Designing a minibinder for cyclic pyranopterin monophosphate synthase

An exposed strand offers backbone amides and carbonyls that water already satisfies, so a binder must replace that water with well-aligned hydrogen bonds while fitting its side chains to the surrounding surface. The site on cyclic pyranopterin monophosphate synthase from Pseudomonadota poses this problem, with a strand and loop lying beside a helical region of mixed hydrophobic and charged residues.

Target sequence: MNAIVSNSQLTHFDASGQAHMVDVGQKSETHRIAVASGQIRMSAAAFEQLQPERNKKGDVLAIARIAAISGCKQTSQLIPLCHPLGLTRVAVDFIIDASLFSVSVQVTAETFGRTGVEMEALTGVTVGLLTIYDMLKAVDKGMCIENVHLLRKAGGKSGDWVHSNDANDTNDTNDQ

Starting minibinder, 71 residues: MILRISVTQDRGKIEAVLAEFFAENPDLGPDDATISEVDHGDTVTYIVDFLNAEKDSKQALDLARRLRALQ

All structures and changes in binding described here are computed predictions, not measurements.

In the starting model, the binder's first strand pairs with the target's strand. Binder I2 makes backbone hydrogen bonds with target F94 and I96, and binder R4 does so with target I96 and A98. From the binder's second helix, L61 rests against target Q51, and R68 hydrogen-bonds to the backbone of target A98. Each trial makes replacements in the working design, meaning the best one so far, and is judged against it.

1. Problem: What is the predicted binding outcome of I2L, L3V and S6L together? Solution: Greatly impaired binding. All three lie in the binder's first strand, where I2 packs against target I95, L3 against target I96, and S6 makes a backbone hydrogen bond to target S99. The variant cannot be placed reliably on the target, so its new contacts are unknown. Altered side-chain shapes may disturb the strand pairing, but no single replacement can be blamed. The starting design is kept.

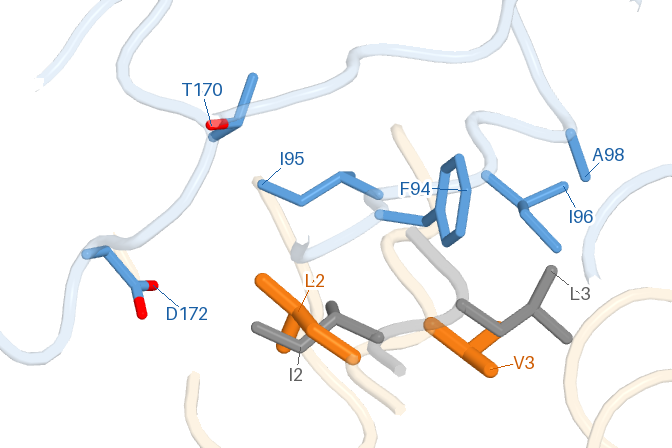
I2L and L3V overlaid on the earlier pose near target F94, I95, I96 and A98, with old side chains gray, new ones orange and target residues blue. Dashes in these pictures mark polar contacts in a single prediction; only those that persist from model to model count as bonds in the text.

2. Problem: In predicted binding, is S36T an improvement or a regression over the working design? Solution: A regression. S36, in the binder's second strand, has no lasting contact with the target, yet adding a methyl group leaves the binding position uncertain. The contacts do not explain this result, and serine stays.

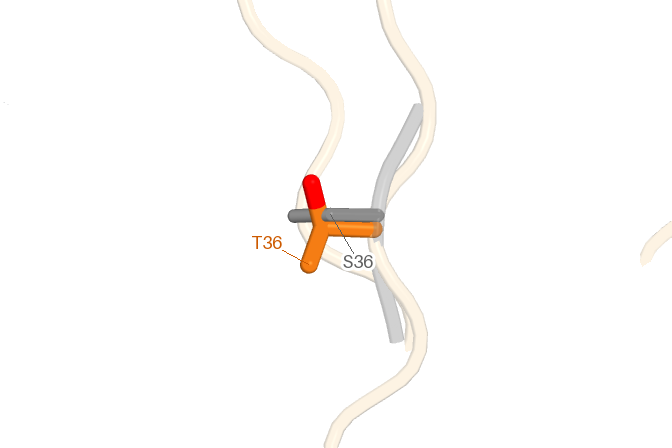
S36T overlaid on the earlier pose, with no target residue close enough to draw.

3. Problem: Would M1G, S6E and A33P be a gain or a loss for modelled binding? Solution: A loss. Binder M1 lies against target I96 and binder S6 bonds to target S99, while A33 in the second strand has no regular partner. The variant has no well-defined placement. Glycine removes a packing side chain, glutamate brings negative charge near target D97, and proline removes a strand's amide hydrogen. Any of these could contribute, and none is kept.

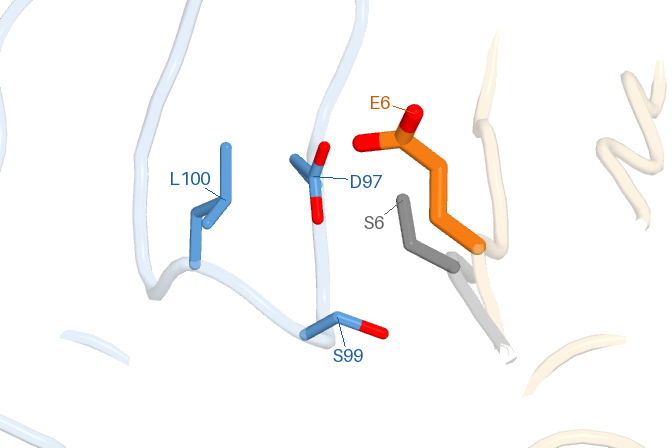
S6E overlaid on the earlier pose beside target D97, S99 and L100.

4. Problem: Is the I5A, N52D and Q71R variant predicted to bind better than the working design? Solution: No, it is a step backward. Binder I5 packs against target A98, whereas the binder's loop residues N52 and Q71 make no persistent contact. No dependable complex emerges afterward. Alanine may be too short to cover A98, although the two accompanying charge changes could also matter.

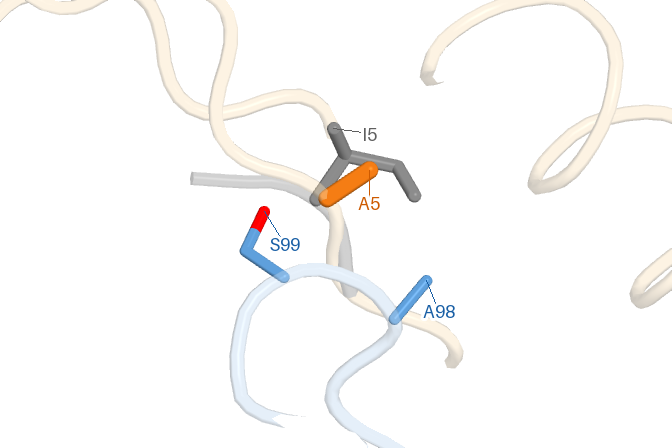
I5A beside target A98 and S99.

5. Problem: What is the computed effect of L3M on binding? Solution: Impaired binding. Binder L3 sits against target I96, and with methionine there the binder's placement becomes unclear. Because this replacement stands alone, it suggests that hydrophobicity is not enough at position 3. Leucine's compact branch may fit better than a flexible, unbranched chain. Leucine is retained.

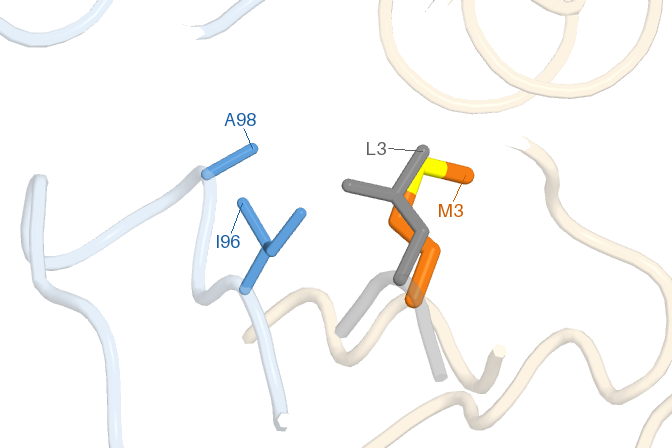
L3M overlaid on the earlier pose near target I96 and A98.

6. Problem: For expected binding, do I5A, S6H and E15Q make an improvement or a regression? Solution: A regression. Binder I5 and S6 meet the target loop at A98 and S99, while E15 in the first helix has no stable target contact. The variant's contacts cannot be assigned. Both variants containing I5A fare worse, which fits a need for bulk at position 5, but neither isolates it.

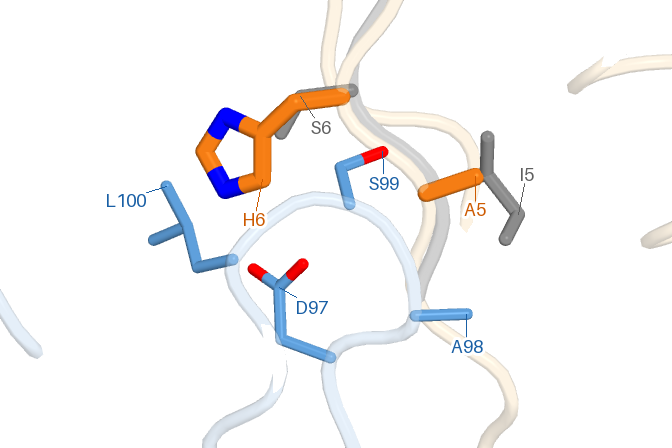
S6H and I5A overlaid on the earlier pose beside target D97, A98, S99 and L100.

7. Problem: Would L3V, S6Q and L61S be a predicted gain or loss for binding? Solution: A loss. The original binder residues contact target I96, S99 and Q51, respectively, and the variant settles into no trustworthy arrangement. Valine shortens one leucine and serine turns another into a small polar group, so packing may suffer on both strand and helix. The glutamine's share is unknown.

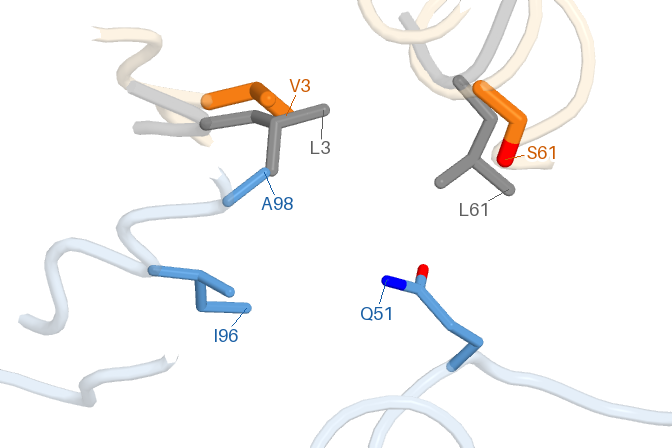
L3V and L61S overlaid on the earlier pose near target Q51, I96 and A98.

8. Problem: Is I5M an improvement over the working design in modelled binding? Solution: Yes, an improvement. Isoleucine at this first-strand position packs against target A98, while methionine reaches both A98 and S99. Its longer, flexible side chain probably follows the target loop more closely. I5M is carried into the working design.

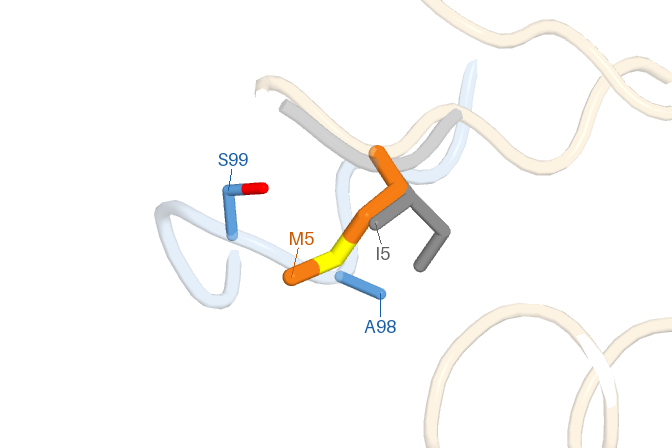
I5M beside target A98 and S99.

9. Problem: What is the predicted binding outcome of K58P? Solution: Severely impaired binding. Binder K58 has no sustained target contact, yet the variant lacks a reliable bound position. The residue belongs to the second helix, and proline restricts the backbone and cannot donate a helical hydrogen bond. It may therefore distort the helix that presents L61 and R68 to the target. Lysine stays.

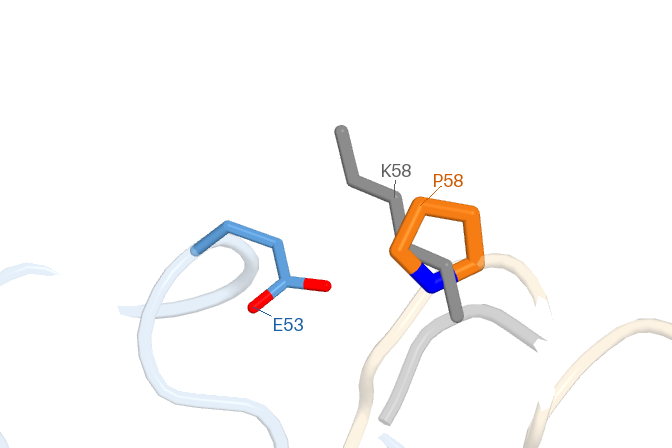
K58P overlaid on the earlier pose near target E53.

10. Problem: In computed binding, is A64G an improvement or a regression? Solution: A large regression. A64, in the binder's second helix, only grazes target A98, and the glycine variant cannot be positioned with confidence. So slight a contact hardly explains the result. Glycine's flexibility may loosen the helix, or the missing methyl may leave a packing gap. Alanine is retained.

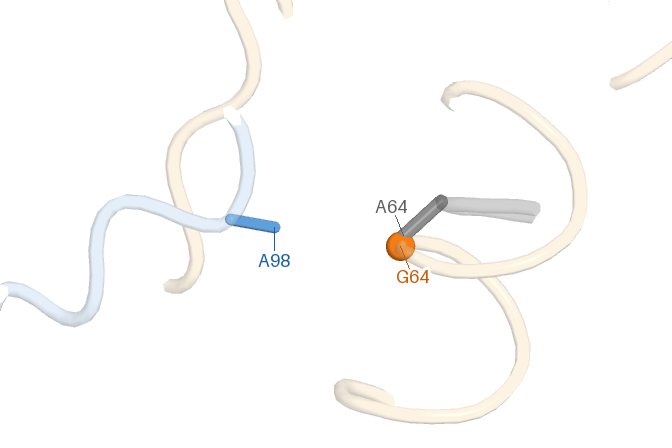
A64G near target A98.

11. Problem: Would R4H, S36R and R68W be an expected gain or loss for binding? Solution: A large loss. Besides pairing through its backbone, binder R4 lies along target I95 and D97. Binder R68 bonds to the backbone of target A98, and S36 has no consistent partner. The new interface is unresolved. Arginine's long chain and charged tip plausibly suit these sites better than rigid rings, though the three effects cannot be separated. All are discarded.

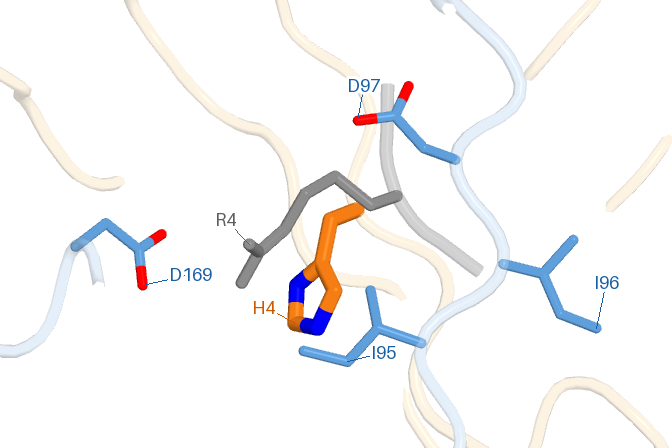
R4H overlaid on the earlier pose near target I95, I96 and D97.

12. Problem: Is the L3V, R4V and V38H variant predicted to improve on the working design's binding? Solution: No, it is a long step backward. Binder L3 and R4 lie along the target strand from I95 to D97, while V38 in the second strand makes no firm contact. No clear binding mode results. Valine generally favors strands, so lost reach or charge seems a likelier cause than poor strand formation at positions 3 and 4. V38H might also unsettle the fold.

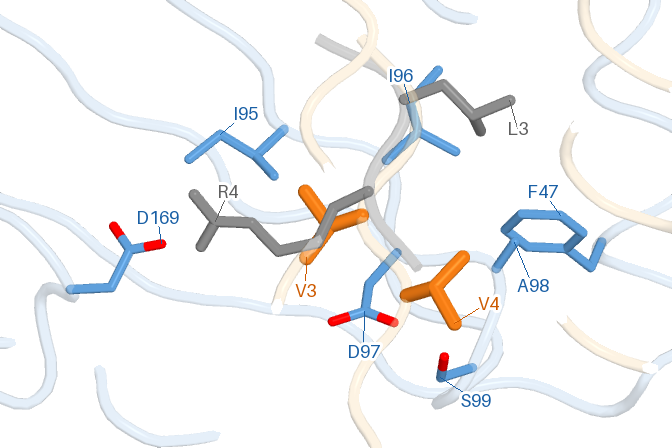
R4V and L3V overlaid on the earlier pose near target F47, I95, I96, D97 and A98.

13. Problem: What is the modelled binding outcome of M5I, A33V and L61F? Solution: Greatly improved binding. Where binder L61 meets only target Q51, F61 packs against F47, L50 and Q51, suggesting that the larger ring reaches a hydrophobic patch that leucine misses. Along the same helix, binder R65 gains a salt bridge with target E48 and a hydrogen bond to Q51, and binder R68 now rests on target F101. M5I restores the original isoleucine, keeping the packing against target A98 but giving up that against S99. Position 33 has no lasting target contact before or after, although valine may stabilize its strand. The contacts point toward L61F, but no variant tests it alone. All three replacements are carried forward.

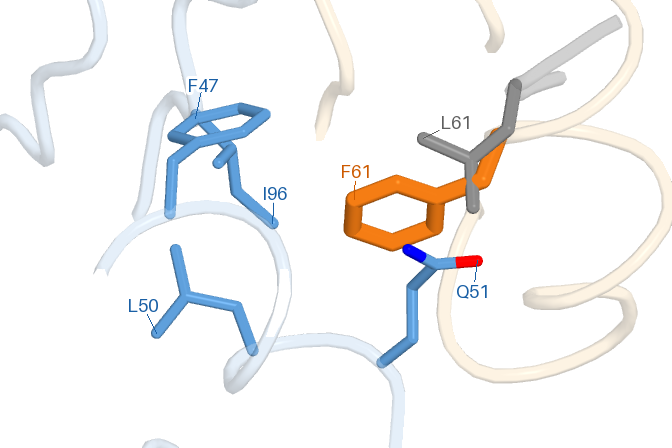
L61F beside target F47, L50, Q51 and I96.

14. Problem: In predicted binding, is L3P an improvement or a regression? Solution: A large regression. In the working design, binder L3 only brushes target I96 and A98, and the proline variant has no dependable placement. Position 3 lies between I2 and R4, whose backbones pair with the target, so proline probably bends the strand out of alignment. Leucine stays.

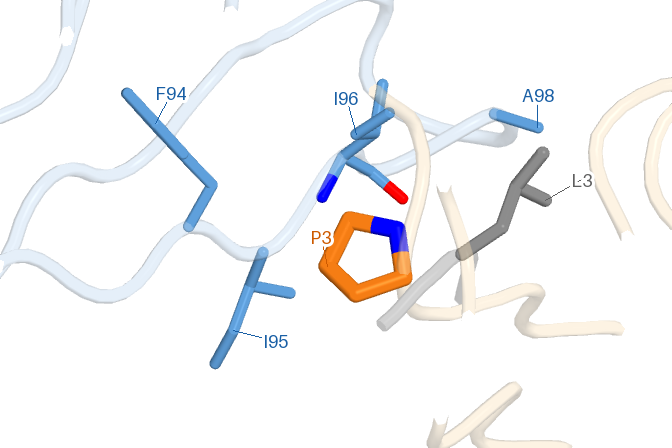
L3P overlaid on the earlier pose near target F94, I95, I96 and A98.

15. Problem: Would S36T be a gain or a loss for the present working design's computed binding? Solution: Neither one. Serine and threonine alike make no regular target contact from the binder's second strand. The same replacement hurts in trial 2, so its effect appears to depend on the rest of the design, perhaps because a broader interface tolerates small disturbances. It is not adopted.

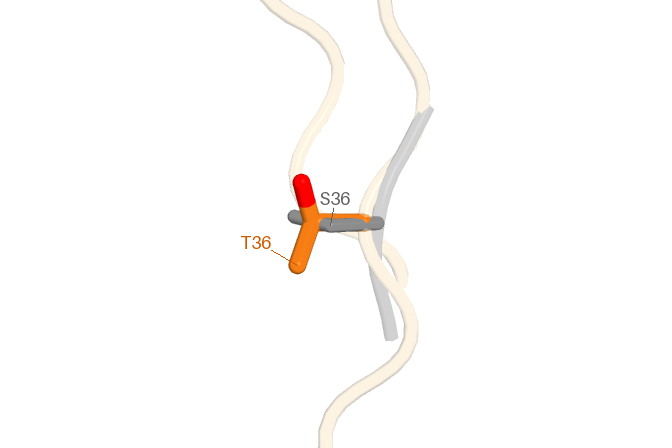
S36T, with no target residue close enough to draw.

The best design overall comes from trial 13. It differs from the start only by A33V and L61F, has a confidently modelled interface, and is predicted to bind far better.

Final sequence: MILRISVTQDRGKIEAVLAEFFAENPDLGPDDVTISEVDHGDTVTYIVDFLNAEKDSKQAFDLARRLRALQ

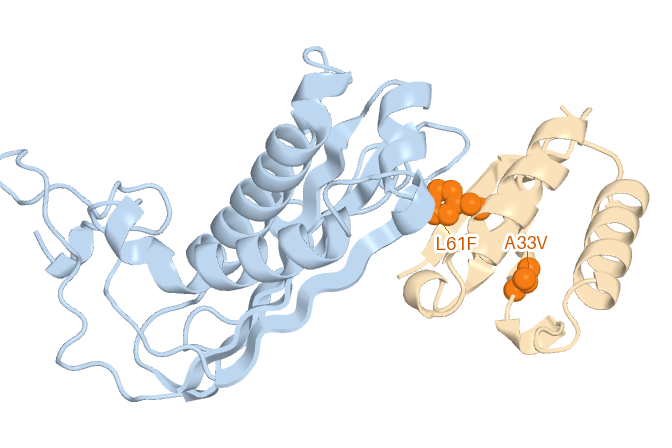
The whole final complex, with the target pale blue, the binder pale orange and the side chains changed by A33V and L61F as orange spheres.

The predictions favor a binder that holds this target with both a strand and a helix. On the strand, I2 and R4 supply backbone pairing with target F94, I96 and A98, M1 covers target I96, and S6 bonds to target S99. Leucine is preferred at position 3, and arginine at 4 and serine at 6 are worth keeping, although both are replaced only in combinations. Position 5 suits a sizeable hydrophobic side chain: methionine does better in the isolated comparison, while isoleucine serves in the best design.

On the helix, the models favor an aromatic residue at 61 against target F47, L50 and Q51, with arginines at 65 and 68 reaching target E48, Q51, A98 and F101. Binder R65 also lies near the like-charged target R54, a possible cost. The predictions argue against proline in the pairing strand or the second helix, glycine at 64 and, less certainly, shortened side chains at 3, 5 and 61.